The target was a glutathione S-transferase C-terminal domain-containing protein from Diphyllobothriidae. Its site was largely helical, with a hydrophobic patch beside several acidic and amide side chains.

Target sequence: MYGNSPMDIYYIERILSVTNLVENEVYALMLKRACDVQRHLKVPYITEKLDSILEFMKEMTGPFIGGNHLTIADLDLLILQDLVNAAYPDLQHEAKERMATLRNNVFKDRPALERYYKSRPKTEF

Starting 73-residue minibinder: MRYKRIRRIVERAKREGDYEKALEELEKESESLNLEWVKRKYEYLKKHGPLPPFQDQMNLYLAFIVEEYKDED

Structure prediction before any mutation:
């Protein structure tokens, strides 16, 4: 039996599988400098992945995707938020709003990590 | 001190780009689940590379590992 916490290894690995797929798709589009039309062809796929992420976020039992403990999955969701916002600035999805709240939770008590995160190269299309 | 050793390992990885060596050394210092997931992400990024920004992502994850151990020393 898995535990009662979202910190279960299986649960976190499922989330990382989805974030990996979105990162691969958006980064591939960036590498080839895809135009707006080419990016829009991928909207159904991106929406499907955001739907899965929303399901995970609706089941959160604390301020982080894993509950009360910050994990690398939270960082990947912030990276994903930046990628989706850059590639699809007009795409409306509830998961984007929940990731904005998550960003606040992650950095509230971690100013050094936030400074490092903000020093990263900006995501551009 | 473990924190100082972890910091040195991470700074070397950022300078030299040898993340495999850094992850092996960090395993000797920690049994963190976050470190295990960073290792799995590293293997994923290697397999699907070269996606920009591979080095930047690894540096972010290692910065998180350093932060995780900041209060142990």
């Amino acid at each position: 039996m898995y535990g009662n916490s979202p910190m279960d290894i299986y649960y976190i690995e499922r989330i990382l599988s989805v974030t990996n797929l979105v990162e691969n798709e958006v980064y591939a589009l960036m590498l080839k400098r895809a135009c707006d039309v080419q990016r829009h062809l991928k909207v159904p796929y991106i929406t499907e992945k955001l739907d899965s992420i929303l399901e995970f976020m609706k089941e959160m039992t604390g301020p982080f995707i894993g509950g009360n403990h910050l994990t690398i999955a939270d960082l990947d969701l912030l990276i994903l938020q930046d990628l989706v916002n850059a590639a699809y600035p007009d795409l409306q999805h509830e998961a984007k709003e929940r990731m904005a709240t998550l960003r606040n939770n992650v950095f509230k008590d971690r100013p050094a990590l936030e400074r490092y995160y903000k020093s990263r190269p900006k995501t551009e299309f | 001190m473990r924190y100082k050793r972890i910091r040195r390992i991470v700074e070397r990885a950022k300078r030299e780009g040898d993340y495999e060596k850094a992850l092996e050394e960090l395993e000797k210092e920690s049994e963190s689940l976050n470190l295990e997931w960073v290792k799995r992400k590293y293997e994923y990024l290697k397999k699907h590379g070269p996606l920009p920004p591979f080095q930047d992502q690894m540096n972010l994850y290692l910065a998180f590992i350093v932060e995780e151990y900041k209060d142990e020393d």

The binder met this site through its third and fourth helices. All structures and outcomes here were computed predictions, not measurements. Each mutant was built on, and compared with, the best design up to that point, called the parent.

## Mutant 1

The Asn34Gln/Pro53Phe/Gln57Thr mutant was predicted to bind much like its parent and was not kept. Gln34 preserved the hydrogen bonds to the target backbone at Leu70 and Ile72. Phe53 reached beyond target Tyr27 to Glu23 and Ile79, while the shorter Thr57 lost a hydrogen bond to target Glu23. Gains and losses may have cancelled.

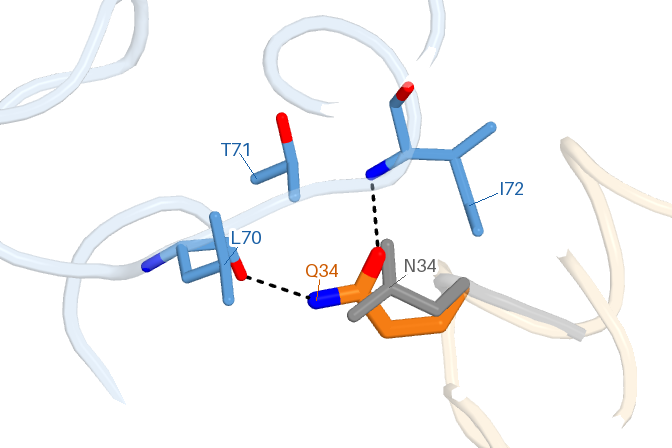
Asn34Gln beside target Leu70, Thr71 and Ile72, with the old side chain gray, the new one orange and target residues blue. These views use one predicted model apiece and draw its polar contacts as dashes; some don't hold up in repeat predictions, and the text doesn't count them.

## Mutant 2

With Lys41Leu, the modelled grip on the target loosened sharply, and the parent stayed. Lys41 had formed salt bridges with target Glu23 and Asp76 and a hydrogen bond with Asn20. The mutant could not be placed reliably, plausibly because leucine offered this acidic, polar spot neither a charge nor a side-chain donor.

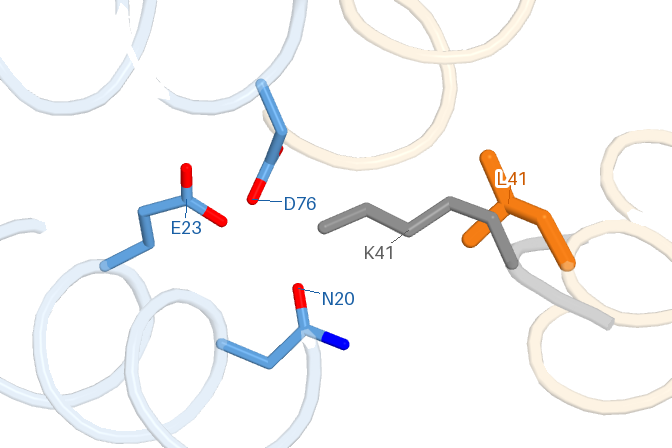
Lys41Leu with target Asn20, Glu23 and Asp76.

## Mutant 3

For Ala63Ile, the predicted outcome was a large loss of affinity, and the mutant was dropped. Isoleucine extended alanine's contact with target Tyr116 to Ala112 and Leu113. However, binder Asn34 lost both bonds to the target backbone, and binder Leu33 left target Ile9. The added bulk on helix 4 may have unseated helix 3 in this parent.

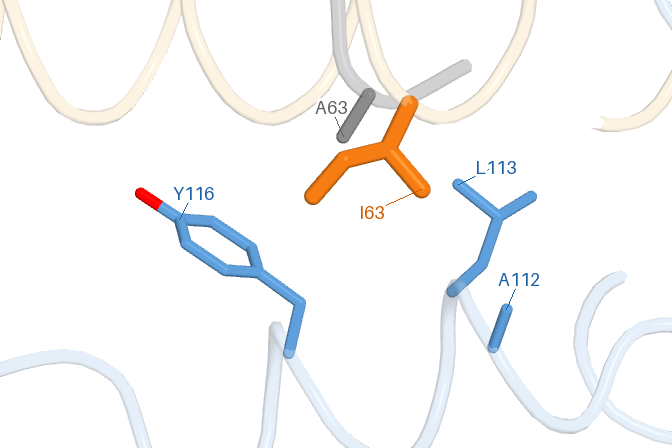
Ala63Ile with target Ala112, Leu113 and Tyr116.

## Mutant 4

Tyr44Phe greatly worsened predicted affinity and was not adopted. Removing the hydroxyl cost a hydrogen bond to target Asn24, and the binder shifted, laying the ring against target Glu23, Asn24 and Tyr27. Binder Leu33 and Asn34 lost the same contacts as in mutant 3. The hydroxyl may have helped position this particular parent.

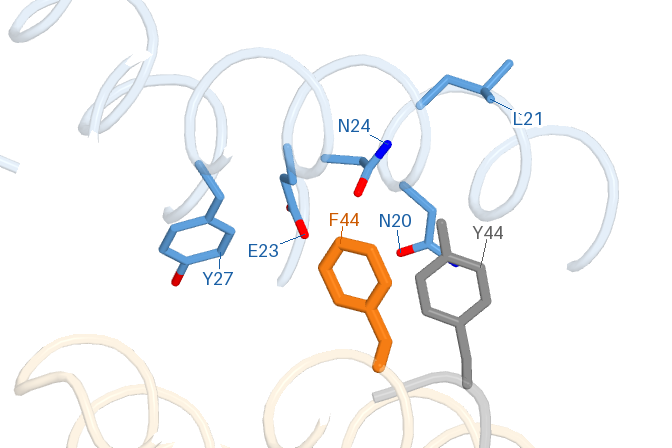
Tyr44Phe with target Asn20, Glu23, Asn24 and Tyr27.

## Mutant 5

Leu33Pro/Pro53Phe/Ala63Ile was introduced, and the computed outcome was an improvement in binding. Pro33 gave up leucine's contact with target Ile9, Phe53 touched target Met30 as well as Tyr27, and Ile63 touched target Leu113 as well as Tyr116. Binder Asn34 kept its bonds to the target backbone this time.

Since Ala63Ile alone had fared badly, its effect apparently depended on its companions. Proline may have let helix 3 settle differently, but no single mutation could be credited. This triple mutant became the parent.

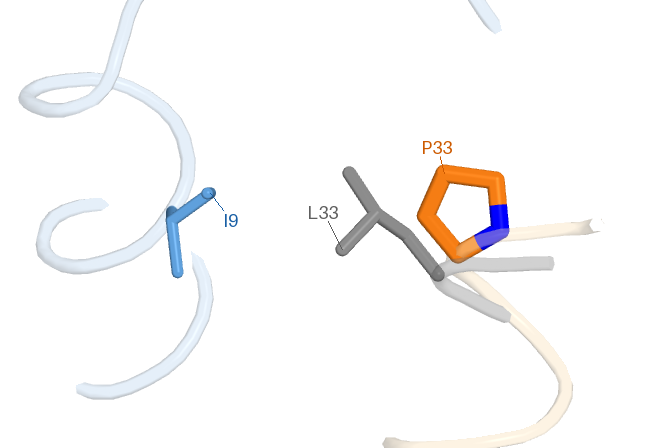
Leu33Pro with target Ile9.

## Mutant 6

With Asn34Gln/Tyr44Phe/Phe53His in place, the binder was predicted to underperform the parent, which was retained. Gln34 bonded to the target backbone at Ile72 but not Leu70, Phe44 lost tyrosine's hydrogen bonds to target Asn20 and Asn24, and His53 exchanged target Met30 for Thr123. Lost hydrogen bonds and reduced hydrophobic packing could both have contributed.

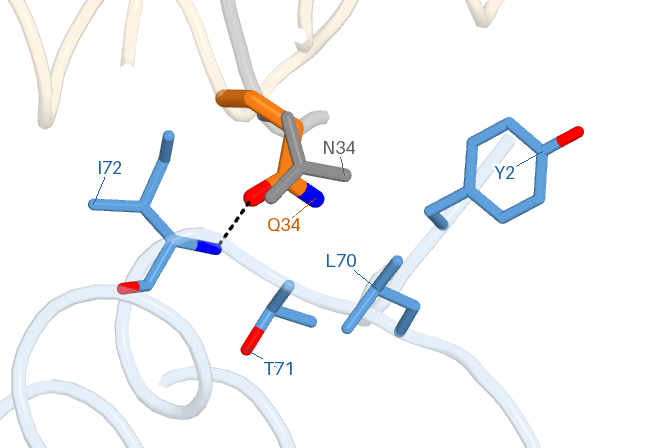
Asn34Gln with target Tyr2, Leu70, Thr71 and Ile72.

## Mutant 7

For Leu60Phe, modelled binding was essentially no different, and leucine stayed. Leu60 on helix 4 already lay against target Leu75, Ile79, Tyr116 and Tyr117. The ring added target Leu113, while binder Asn59 lost a hydrogen bond to target Tyr116. The hydrophobic patch seemed to accept a larger side chain without rewarding it.

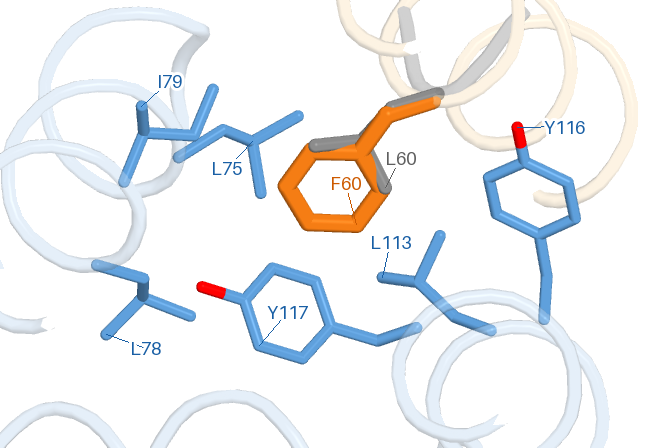
Leu60Phe with target Leu75, Ile79, Leu113, Tyr116 and Tyr117.

## Mutant 8

The predicted grip of Pro50Glu/Asp56Asn/Leu60Pro loosened, and it was set aside. In the binder's loop, Glu50 lost proline's packing against target Tyr27 and Leu31. Asn56 made hydrogen bonds in place of the salt bridge to target Arg120, and Pro60 no longer reached target Leu75 or Ile79. Proline may also have distorted helix 4, though the three effects were not separated.

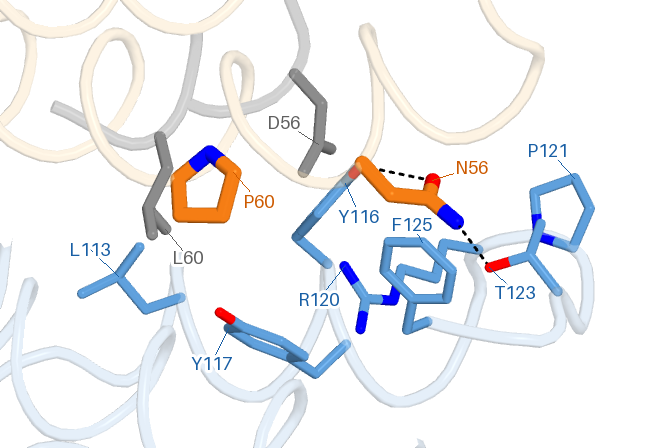
Leu60Pro and Asp56Asn with target Tyr116, Tyr117, Arg120 and Thr123.

## Mutant 9

Tyr61Asp gave a large predicted loss of affinity and was discarded. Tyrosine had packed against target Ile72, Leu75 and Asp76 and hydrogen-bonded to that aspartate. Asp61 instead put one negative charge beside another, and repulsion was the likely cause. Binder Lys41 also lost its links to target Asn20 and Glu23.

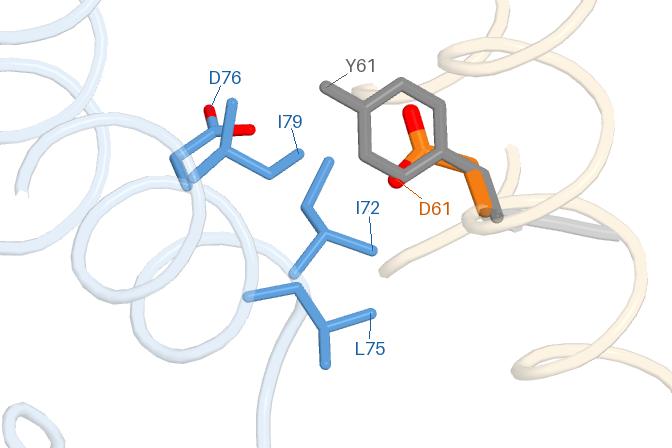
Tyr61Asp with target Ile72, Leu75, Asp76 and Ile79.

## Mutant 10

With Gly49Ala, computed affinity for the target improved, making this the new parent. The loop glycine had made no lasting contact, whereas alanine rested against target Tyr27. Binder His48 gained a hydrogen bond to target Asn24, and binder Phe53 reached target Leu83, although some hydrogen bonds elsewhere were lost. The methyl group probably added packing and may have steadied the loop.

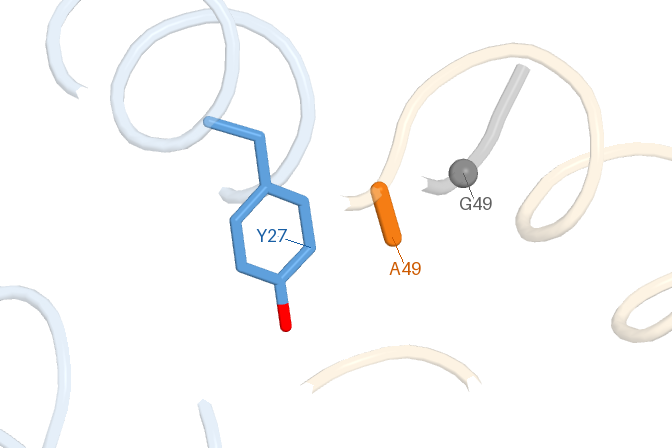
Gly49Ala with target Tyr27.

## Mutant 11

The mutation Tyr61Lys brought no real change in predicted binding and was not carried forward. Lysine still touched target Ile72 and replaced the hydrogen bond to target Asp76 with a salt bridge. Taken with Tyr61Asp, this suggested that complementing the target's carboxylate mattered more here than an aromatic ring.

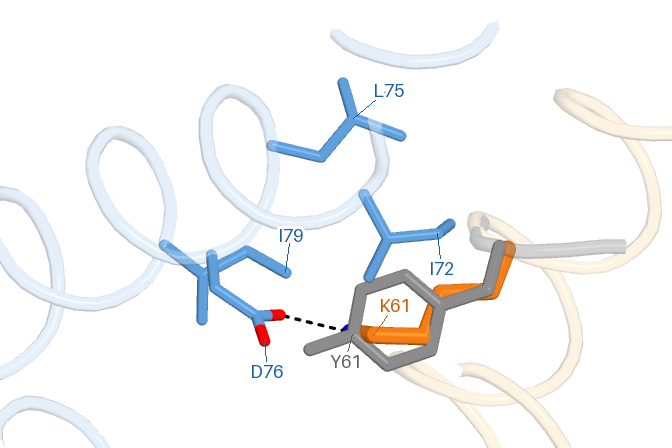
Tyr61Lys with target Ile72, Leu75, Asp76 and Ile79.

## Mutant 12

Carrying Phe53Tyr, the binder was expected to roughly match the parent, so phenylalanine remained. The ring stayed on target Tyr27 and Met30, traded Leu83 for Thr123, and gained a hydrogen bond to the target backbone at Glu124. The new polar contact may only have offset the lost hydrophobic one.

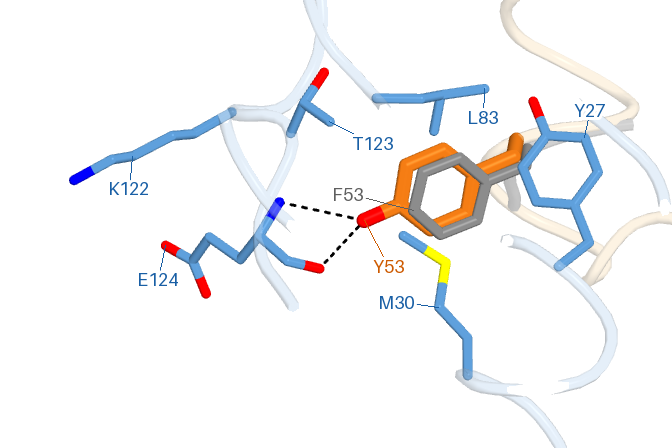
Phe53Tyr with target Tyr27, Met30, Leu83, Thr123 and Glu124.

## Mutant 13

Asn34Gln alone was predicted to bind about as well as the parent and was not kept. The longer amide held the bond to the target backbone at Ile72 and restored one at Leu70, but stopped packing against Ile72. Either amide seemed able to serve this stretch of backbone.

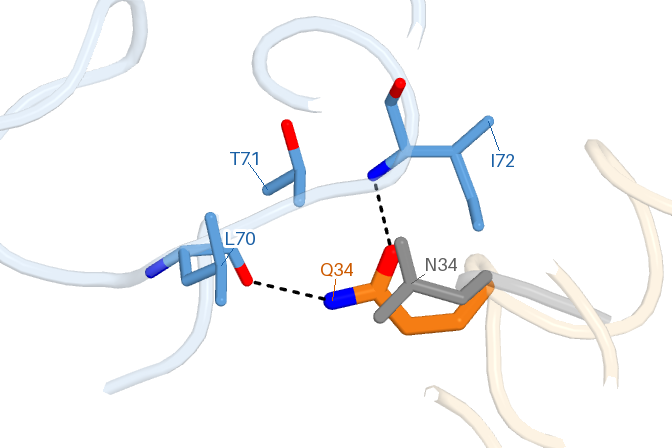
Asn34Gln with target Leu70, Thr71 and Ile72.

## Mutant 14

The modelled grip of Glu31Asn/Trp37Ala/Leu60Phe neither tightened nor loosened appreciably, and the parent stood. Binder position 31 had no stable contact before or after. Trp37 had covered target Ile9, Ile12, Leu16, Thr71 and Ile72, of which alanine kept only Ile72, while Phe60 added target Phe107 and Leu113. Binder Pro33 and Lys41 picked up target Ile9 and Leu16 respectively, perhaps making up for the missing indole.

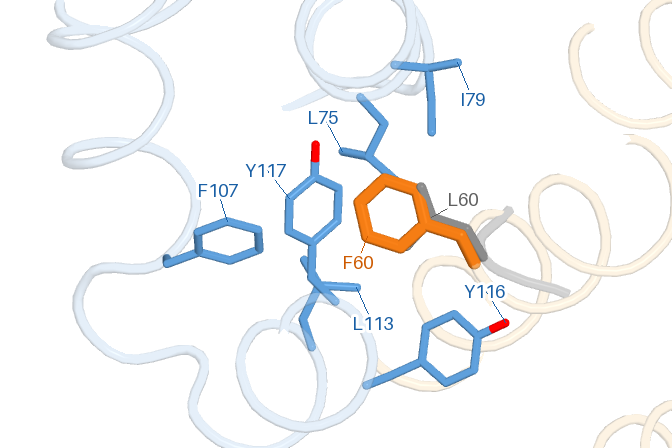
Leu60Phe with target Leu75, Ile79, Phe107, Leu113, Tyr116 and Tyr117.

## Mutant 15

For Phe64Tyr, the prediction was essentially no change in affinity, and it was not adopted. Tyrosine stayed against target Leu70, Leu75 and Leu113 and hydrogen-bonded to the Leu70 backbone, but lost contact with target Thr71 and Ile72. This looked like an even trade.

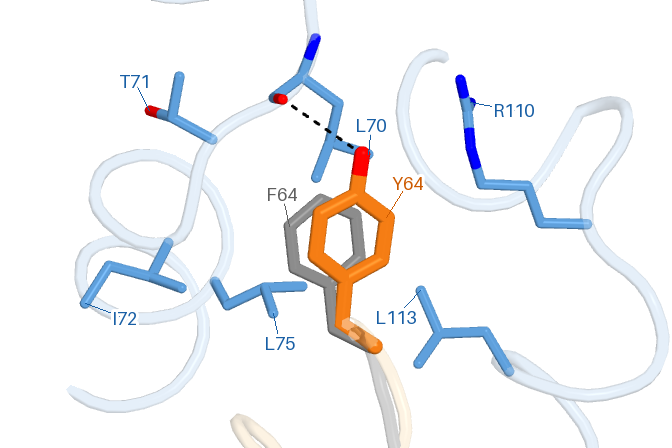
Phe64Tyr with target Leu70, Thr71, Ile72, Leu75 and Leu113.

## Mutant 16

Trp37Ala/Tyr44Phe/Phe53His roughly maintained predicted affinity and did not replace the parent. Ala37 again touched only target Ile72. Phe44 lost the bond to the backbone of target Asn20 but spread onto Glu23 and Tyr27, and His53 kept target Tyr27 and Met30 without Leu83. The contacts did not clearly explain why Tyr44Phe was tolerated here after faring so poorly alone in the starting design.

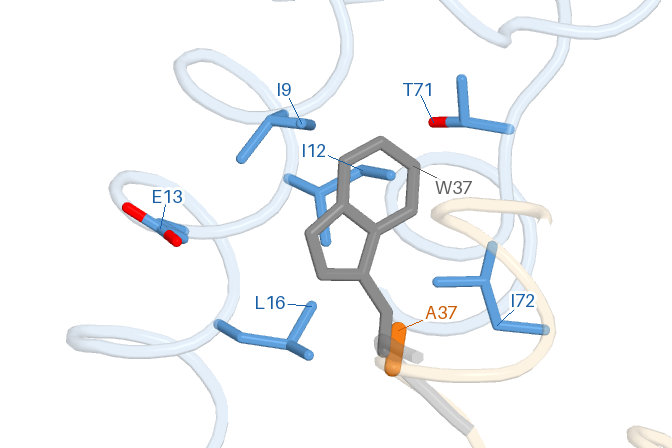
Trp37Ala with target Ile9, Ile12, Leu16, Thr71 and Ile72.

## Final design

The best design was mutant 10, which carried Leu33Pro/Gly49Ala/Pro53Phe/Ala63Ile and was predicted to bind far better than the start.

Final sequence: MRYKRIRRIVERAKREGDYEKALEELEKESESPNLEWVKRKYEYLKKHAPLPFFQDQMNLYLIFIVEEYKDED

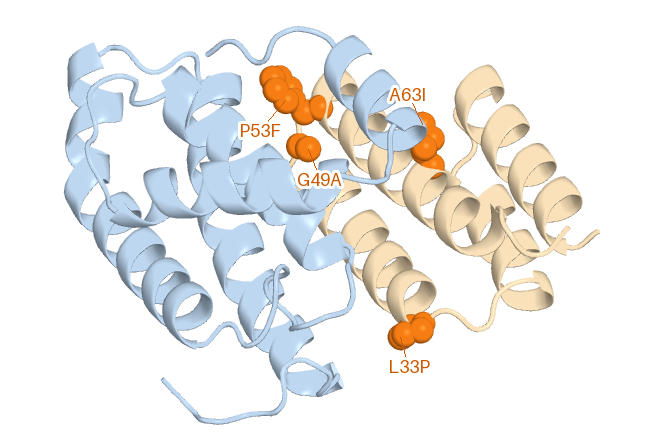
The final complex, with the target pale blue, the binder pale orange and side chains that differ from the start as orange spheres.

## What the target wanted

The predictions most clearly favored partners for the target's acidic residues: lysine at binder position 41, facing target Glu23 and Asp76, and a donor or cation, tyrosine or lysine, at binder position 61. They also favored packing around target Tyr27, supplied by binder Ala49, Pro50 and an aromatic residue at 53.

The best models covered the hydrophobic patch around target Leu75 with leucine or phenylalanine at binder position 60 and an aromatic ring at 64. They placed an amide at binder position 34 against the target backbone and paired binder Asp56 with target Arg120. Binder Trp37, despite its broad contact, was dispensable in both combinations tried.

The changes to avoid in the binder were a hydrophobic replacement for Lys41, an acid at 61 and, less certainly, proline at 60 or the loss of Pro50 or Asp56. Removing the Tyr44 hydroxyl or enlarging Ala63 was risky, since each was predicted to cost much affinity alone and was accommodated only alongside other mutations.